Mutational analysis of a minibinder against a bacterial helix-turn-helix protein

The target is a helix-turn-helix domain-containing protein from bacteria.

Target sequence: METNFTPSEALASHNQQIFPPLESVTRPTVPTDAAAFYLNRRPQTLRAWACLENGALRPVRINGRLAWNVSEIRNLLSGGE

Starting binder sequence: SLKEKAKKLVEDFLFDEDVDPSEIDEKDFEELLEPAEKLVKALMEAGGSDEATAELYEEFLREARKILRRMRRRQ

Predicted starting complex, target first:
Amino acid sequence: METNFTPSEALASHNQQIFPPLESVTRPTVPTDAAAFYLNRRPQTLRAWACLENGALRPVRINGRLAWNVSEIRNLLSGGE
Amino acid sequence: SLKEKAKKLVEDFLFDEDVDPSEIDEKDFEELLEPAEKLVKALMEAGGSDEATAELYEEFLREARKILRRMRRRQ
């Protein structure tokens, strides 16, 4: 499985958005942009899941910011292991 | 409730923009609630594809960012 890294980030003011390989992540959570990248989804989709509480994942809020559980992301990517 | 979801949506937007919701004017927060409520209603009704969801969210973001820019100019 390949990560979907696109040059569209080059149109932002800072053009290198680098996410480490998911298998190397040791933190229990990641922010919305990272979670969306790993799931090959738009960040807005994850924000809607947070709002409606009806999506494939539920986030937590740490100091007000959405945080997404890495073990749940891995589970989704493996087809619900 | 719709209002509670809209408040959380506004707070999430503000935190993403590096704005502490407790530090903005009550009137500005209320102004953000209107497009947020529209978004929450639309998301509930759509039940739909990731593309439809993203389009609805982008409409909210356009309106919310205009409000935020006006707020910042008054500072």

Every structure here is a prediction, and every statement about binding is inferred from those models rather than measured.

1. The starting design, our first incumbent, receives p.Lys5Glu, p.Asp12Glu and p.Phe15Glu in helix 1, and the variant ranks far lower. In the incumbent, binder Lys5 hydrogen-bonds to the backbone of target Cys51, Asp12 pairs with target Arg61 and rests on target Leu66, and Phe15 covers target Gly64. The variant cannot be placed reliably, so its contacts are unknown. A carboxylate is plausibly a poor substitute for a ring lying over glycine, but any of these mutations could contribute.

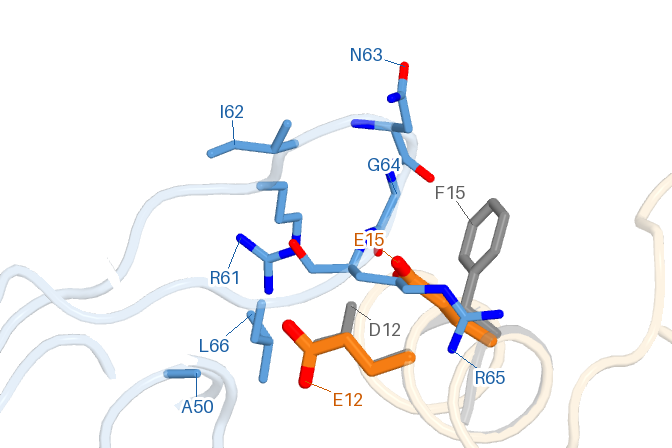
Mutations p.Phe15Glu and p.Asp12Glu overlaid on the incumbent's pose near target Arg61, Gly64, Arg65 and Leu66, with old side chains gray, new ones orange and target residues blue. Each close-up shows one of several predicted models, with close polar atoms joined by dashes; only those that persist from model to model count as bonds in the text.

2. Combining p.Asp12Asn with p.Asp16Leu gives a large predicted loss. These helix 1 aspartates form salt bridges with target Arg61 and Arg47, respectively, and both replacements are neutral. Removing acids opposite a basic surface may be costly, as may putting leucine beside an arginine's charge. With no dependable model of the new complex, we cannot separate these possibilities.

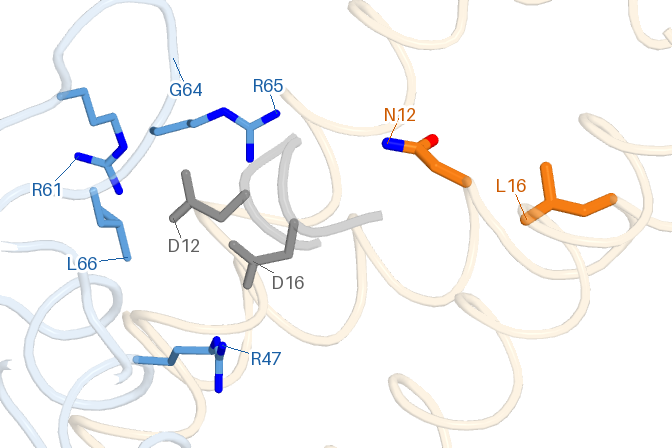
Mutations p.Asp12Asn and p.Asp16Leu overlaid on the incumbent's pose, with target Arg47, Arg61 and Leu66.

3. The pair p.Val40Leu and p.Asp50Phe is disfavored by the calculation. In binder helix 2, Leu40 reaches target Ala48 and Leu52, where valine only grazed target Cys51. In helix 3, Phe50 leans on target Arg42, giving up the aspartate's salt bridge to target Arg41 and its contact with target Thr45. The binder also shifts, and the added nonpolar packing apparently fails to make up for what is lost.

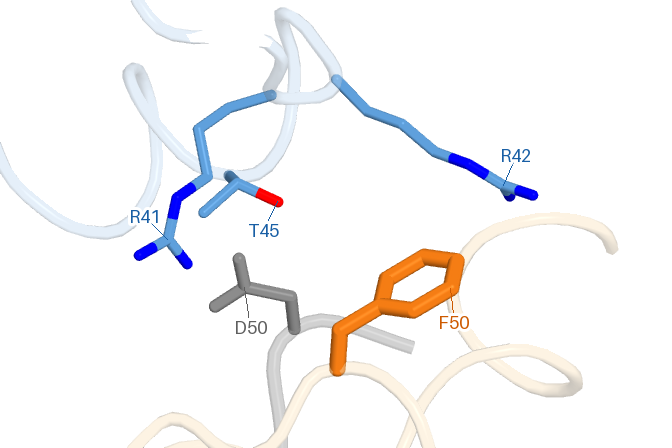
Mutation p.Asp50Phe beside target Arg41, Arg42 and Thr45.

4. With p.Leu9Asn and p.Asp12Gln, predicted affinity is essentially unchanged. Binder Asn9 still sits against target Cys51, and Gln12 against target Leu66. The salt bridge to target Arg61 disappears, as does the one between binder Asp16 and target Arg47. Those ion pairs therefore seem dispensable here, and their absence alone is unlikely to explain variant 2.

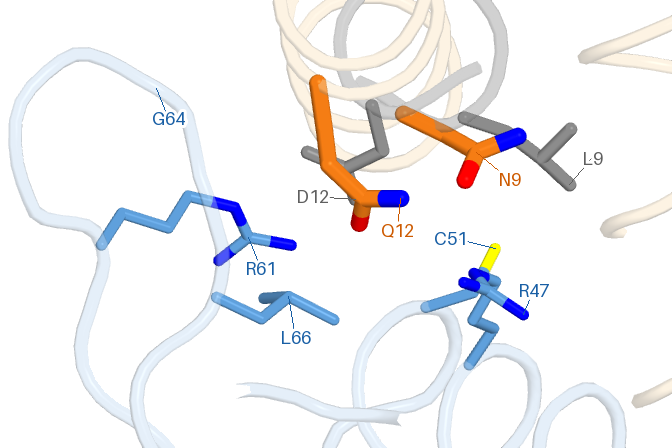
Mutations p.Asp12Gln and p.Leu9Asn with target Cys51, Arg61 and Leu66.

5. A variant carrying p.Phe15Tyr, p.Leu43Ile and p.Leu61Asn is inferior by the score. Binder Tyr15 preserves the contact with target Gly64 and the main-chain hydrogen bond to target Arg65. Binder Ile43 keeps target Leu52 but loses target Ala48, while Asn61 largely withdraws from target Gln44. Thinner packing along this target helix is a reasonable explanation, although the new tyrosine hydroxyl cannot be cleared of blame.

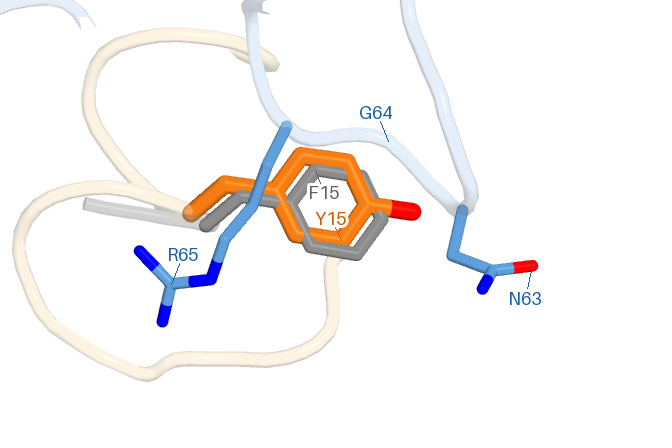
Mutation p.Phe15Tyr at the target's Asn63, Gly64 and Arg65.

6. Introducing p.Lys8Arg and p.Glu58Tyr leaves the ranking about where it was. Binder Arg8 gains a salt bridge to target Glu53 and touches target Arg61, whose positive charge was already close to the lysine. Binder Tyr58 drops the glutamate's hydrogen bond to target Gln44, and Lys5 loses its bond to target Cys51. The gains and losses may simply cancel.

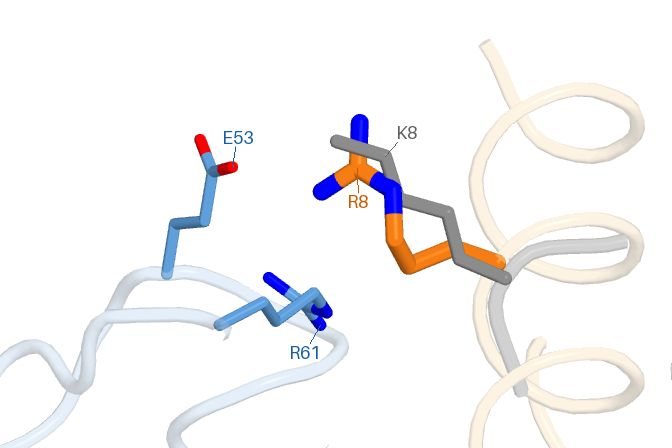
Mutation p.Lys8Arg with target Glu53 and Arg61.

7. Predicted affinity is lower for p.Asp12Trp, p.Met44Leu and p.Glu58Thr together. Binder Trp12 spreads over target Ala50, Cys51 and Leu66, leaving binder Glu11 to pair with target Arg61. Binder Leu44 closes on target Leu52, while Thr58 loses the hydrogen bond to target Gln44. Extra hydrophobic contact is not enough here, perhaps because a bulky indole is poorly suited to a site bordered by arginines.

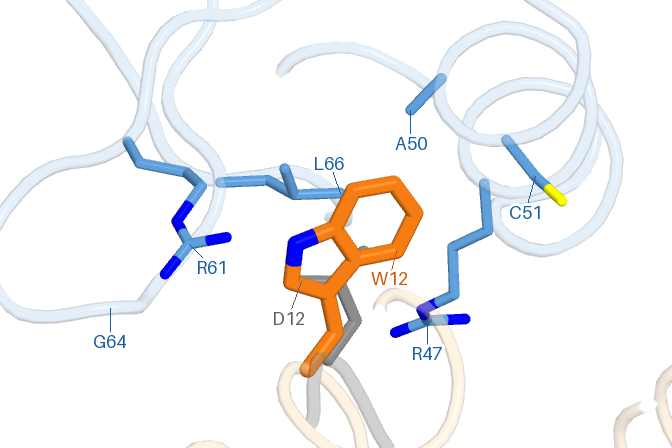
Mutation p.Asp12Trp among target Ala50, Cys51, Arg61 and Leu66.

8. The mutations p.Phe15Met and p.Val40Ala are about neutral in the calculation. Binder Met15 covers target Gly64 as the ring did, retains the main-chain bond to target Arg65 and also lies against that residue. A long nonpolar side chain thus appears able to stand in for phenylalanine. Binder Val40 was marginal to the interface, so trimming it removes little.

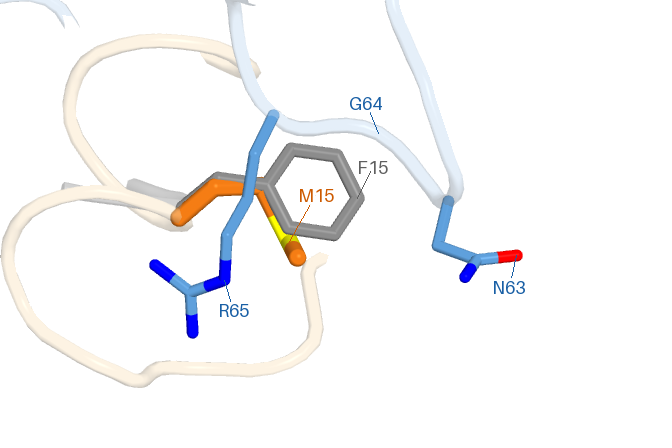
Mutation p.Phe15Met beside target Asn63, Gly64 and Arg65.

9. Next come p.Asp16Glu, p.Glu23Lys and p.Asp50Glu, which rank level with the incumbent. Both lengthened acids keep their partners: binder Glu16 pairs with target Arg47, and Glu50 with target Arg41 while still touching target Thr45. Binder position 23 lies in a loop and has no persistent partner either way. A salt bridge also appears between binder Glu55 and target Arg42, without evident net benefit.

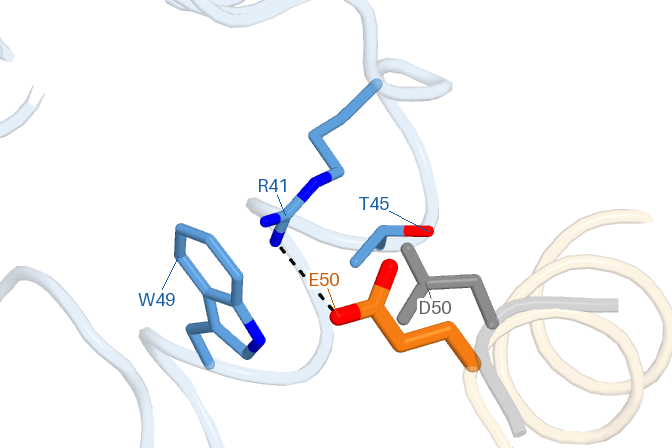
Mutation p.Asp50Glu with target Arg41, Thr45 and Trp49.

10. Together, p.Asp18Gly, p.Thr53Ile and p.Glu58Thr produce no appreciable predicted change. The binder's loop loses its salt bridge from Asp18 to target Arg65, and position 58 no longer hydrogen-bonds to target Gln44. Binder Ile53, however, settles against target Gln44 and Ala48, which threonine only skimmed. Either this packing compensates, or the lost polar contacts are worth little in this setting.

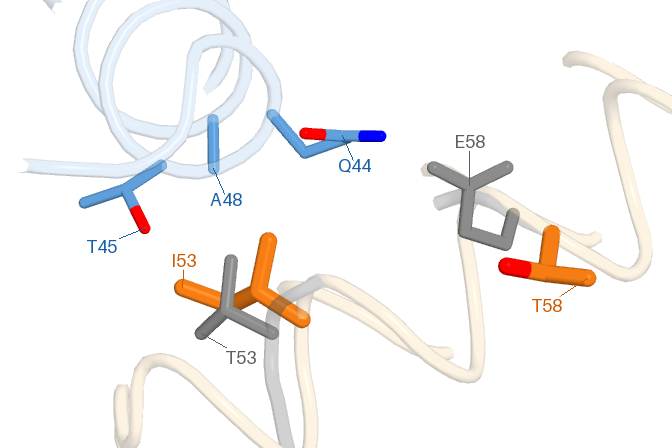
Mutations p.Thr53Ile and p.Glu58Thr opposite target Gln44, Thr45 and Ala48.

11. The set p.Phe15Thr, p.Asp50Thr and p.Glu58Val is strongly disfavored by the calculation. Binder Thr15 hardly reaches target Gly64 and Arg65, Thr50 lets go of target Arg41 and Thr45, and Val58 has no bond to target Gln44. The binder moves on the surface. Since variants 6 and 10 tolerate losing the bond at position 58, the shorter side chain at 15 and the missing charge at 50 are the likelier causes.

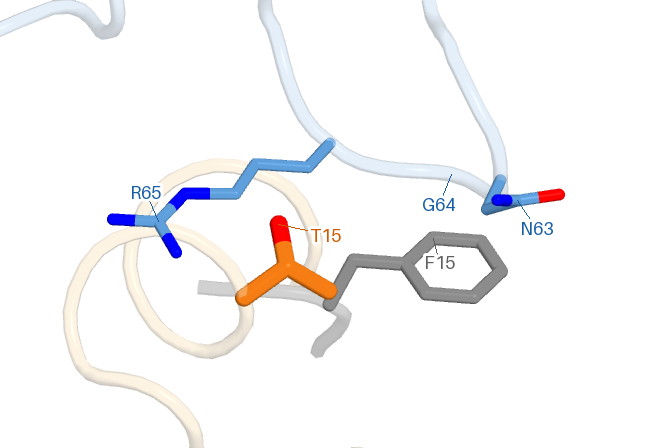
Mutation p.Phe15Thr near target Asn63, Gly64 and Arg65.

12. With p.Lys5Ala and p.Leu61Arg, the variant ranks higher and becomes the incumbent. Both positions actually give up contacts: binder Ala5 cannot make the lysine's hydrogen bond to target Cys51, and binder Arg61 leaves target Gln44. Elsewhere, binder Lys8 now pairs with target Glu53, Met44 meets target Leu52, and Asp50 bonds to the backbone of target Arg42. The benefit may be indirect, through better seating of the helices, and cannot be assigned to either mutation alone.

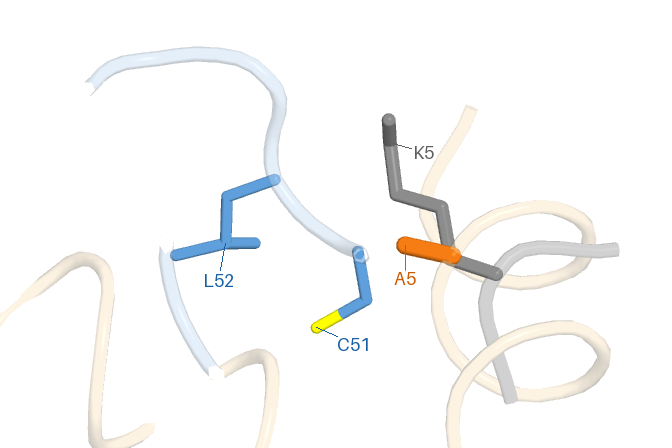
Mutation p.Lys5Ala beside target Cys51 and Leu52.

13. On this new background, p.Asp50Glu with p.Ala54His brings a predicted loss. Binder Glu50 retains the salt bridge to target Arg41 and the hydrogen bonds to target Arg42 and Thr45, but no longer nestles against the two arginines. Binder His54 touches target Arg42 and lacks alanine's contact with target Gln44. Larger side chains may fit less well where helix 3 approaches the target closely.

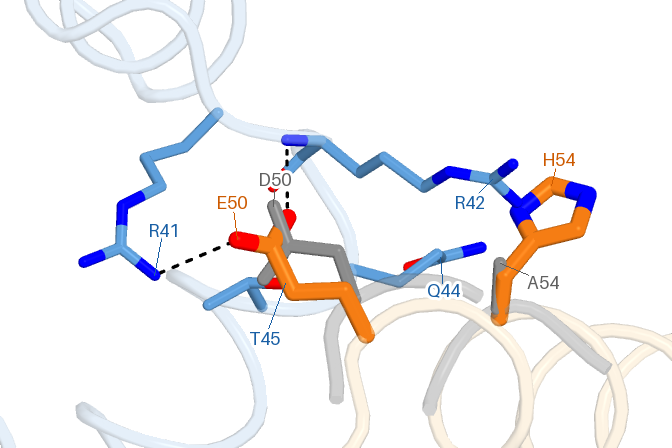
Mutations p.Asp50Glu and p.Ala54His with target Arg41, Arg42, Gln44 and Thr45.

14. The combination of p.Lys8Arg, p.Asp16Glu and p.Ile24Ala is favored by the calculation and is carried forward as the incumbent. Binder Arg8 keeps the salt bridge to target Glu53 and adds a hydrogen bond to the backbone of target Cys51, despite the nearby charge of target Arg61. Binder Glu16 still pairs with target Arg47, and loop position 24 has no lasting contact before or after. A guanidinium serving several acceptors is an attractive explanation, but variant 6 contains the same arginine without a gain, so the background or accompanying mutations probably matter.

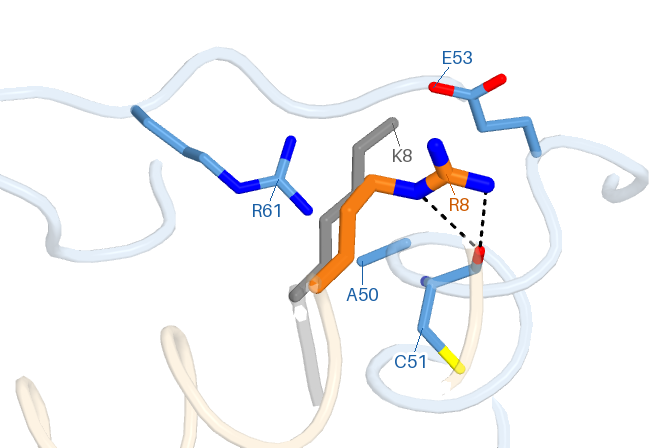
Mutation p.Lys8Arg among target Ala50, Cys51, Glu53 and Arg61.

15. For p.Arg8Met, p.Phe15Tyr and p.Met44Arg, predicted affinity is much lower. Binder Met8 touches target Cys51 and Arg61 but supplies neither the arginine's hydrogen bond nor its salt bridge to target Glu53. Binder Tyr15 stays over target Gly64 without the main-chain bond to target Arg65, and the charged Arg44 scarcely meets target Leu52. Binder Asp50 also loses its hold on target Arg42. Weakening all three helices' contacts at once could account for the size of the drop.

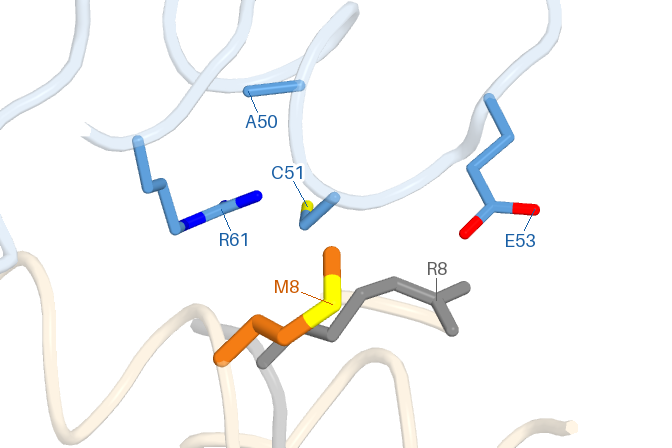
Mutation p.Arg8Met with target Cys51, Glu53 and Arg61.

16. A variant with p.Glu37Met and p.Tyr57Met roughly ties the incumbent. Binder position 37 does not engage the target in either form. Binder Met57 lies across target Gln44, Arg47 and Ala48 just as tyrosine does, suggesting that this site needs nonpolar bulk more than a ring or hydroxyl. Binder Asp50 loosens around target Arg41 and Arg42, perhaps offset by Ala54 meeting target Arg42 and binder Arg61 meeting target Arg47.

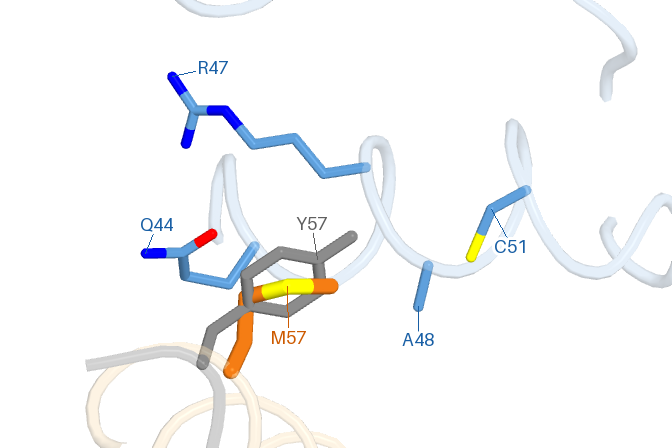
Mutation p.Tyr57Met against target Gln44, Arg47 and Ala48.

17. When p.Asp50Glu and p.Glu51Asp accompany p.Tyr57Met, the calculation shows no clear preference. Binder Met57 again covers the tyrosine's site. Binder Glu50 keeps its polar links to target Arg41 and Thr45 but loses contact with target Arg42. That arginine instead forms a salt bridge with binder Asp51, where glutamate only brushed it, which may compensate.

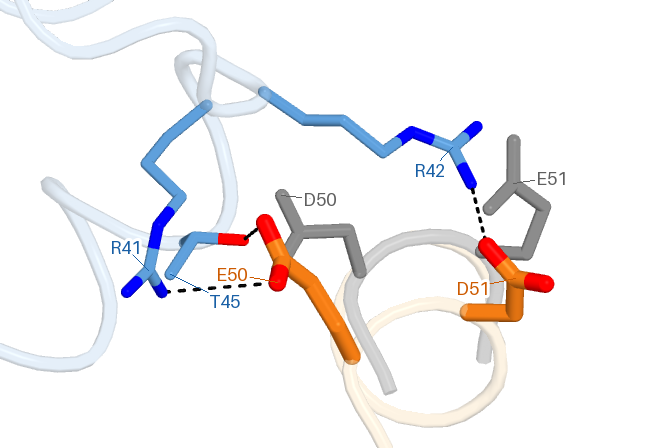
Mutations p.Asp50Glu and p.Glu51Asp near target Arg41, Arg42 and Thr45.

18. The variant bearing p.Phe15Gly, p.Asp25Pro and p.Asp50Glu ranks lower. Binder Gly15 still makes the main-chain bond to target Arg65 but has no side chain to cover target Gly64. Binder Glu50 keeps its polar bonds while losing close packing with target Arg41 and Arg42, and Ala54 parts from target Gln44. Binder loop position 25 has no stable contact with the target, so any effect of proline is presumably conformational.

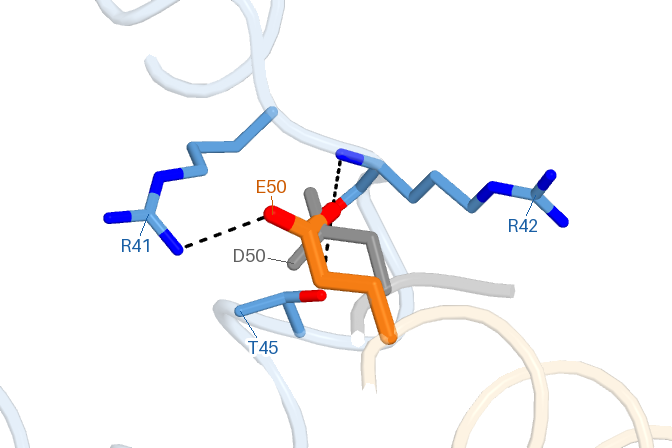
Mutation p.Asp50Glu beside target Arg41, Arg42 and Thr45.

19. Pairing p.Asp18Gly with p.Asp50Glu proves inferior by the score. Binder Gly18 forfeits the salt bridge to target Arg65, Glu50 again fits less snugly against target Arg41 and Arg42, and Ala54 loses target Gln44. Each mutation is tolerated in other company (variants 9, 10 and 17). Their costs may add up here, with no new contact to offset them.

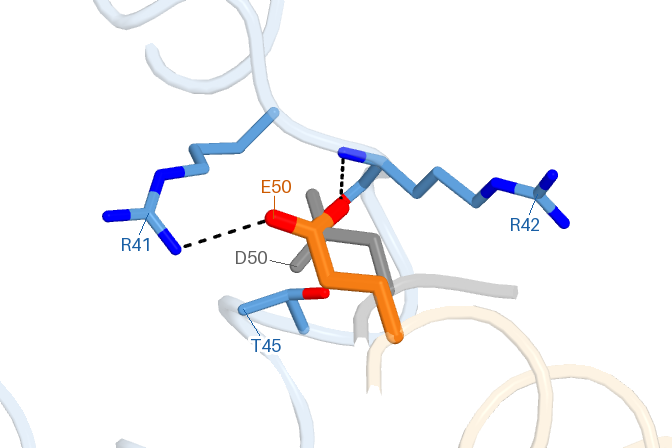
The target's Arg41, Arg42 and Thr45 around mutation p.Asp50Glu.

The best design overall is variant 14, which ranks far higher than the starting design and has a confidently predicted interface. It carries p.Lys5Ala, p.Lys8Arg, p.Asp16Glu, p.Ile24Ala and p.Leu61Arg.

Final binder sequence: SLKEAAKRLVEDFLFEEDVDPSEADEKDFEELLEPAEKLVKALMEAGGSDEATAELYEEFRREARKILRRMRRRQ

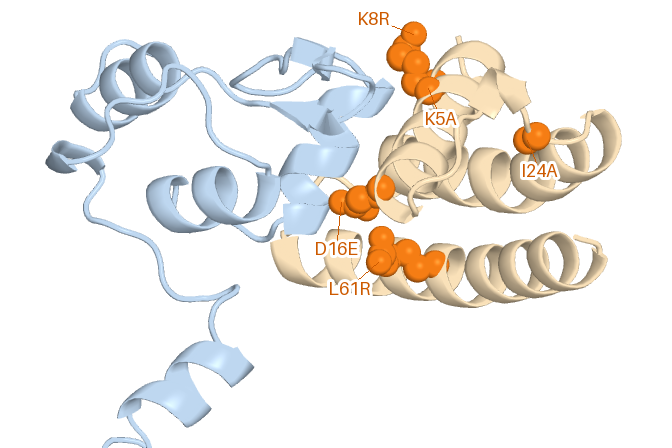
The whole final complex, with the target pale blue, the binder pale orange and side chains that differ from the start as orange spheres.

The predictions favor a binder that covers the target helix from Gln44 to Leu52 with mostly nonpolar side chains and offers acids to the surrounding arginines. Because mutations always come in groups, the preferences at individual positions remain inferences.

In binder helix 1, the favored arrangement has a small residue at 5 and arginine at 8, reaching target Glu53 and the Cys51 backbone. Position 15 suits phenylalanine or methionine over target Gly64. Acids at binder positions 12, 16 and 18 face target Arg61, Arg47 and Arg65, respectively, although each salt bridge can be lost in some setting without a predicted penalty. In helix 2, binder Leu43 and Met44 give target Leu52 a hydrophobic partner. Helix 3 does best with an acid at 50 for target Arg41 and Thr45, preferably aspartate, which fits more closely in the final background. It also favors keeping alanine at 54, with tyrosine or methionine at 57 across target Gln44, Arg47 and Ala48.

The predictions argue against glycine, threonine, glutamate or tyrosine at binder position 15, an uncharged residue at 50, and bulky rings at 12 or 54. They also disfavor the variant that removes the polar head of binder Arg8 while placing a charge opposite target Leu52. Added hydrophobic contact should not be expected, by itself, to repay the loss of a well-seated polar group.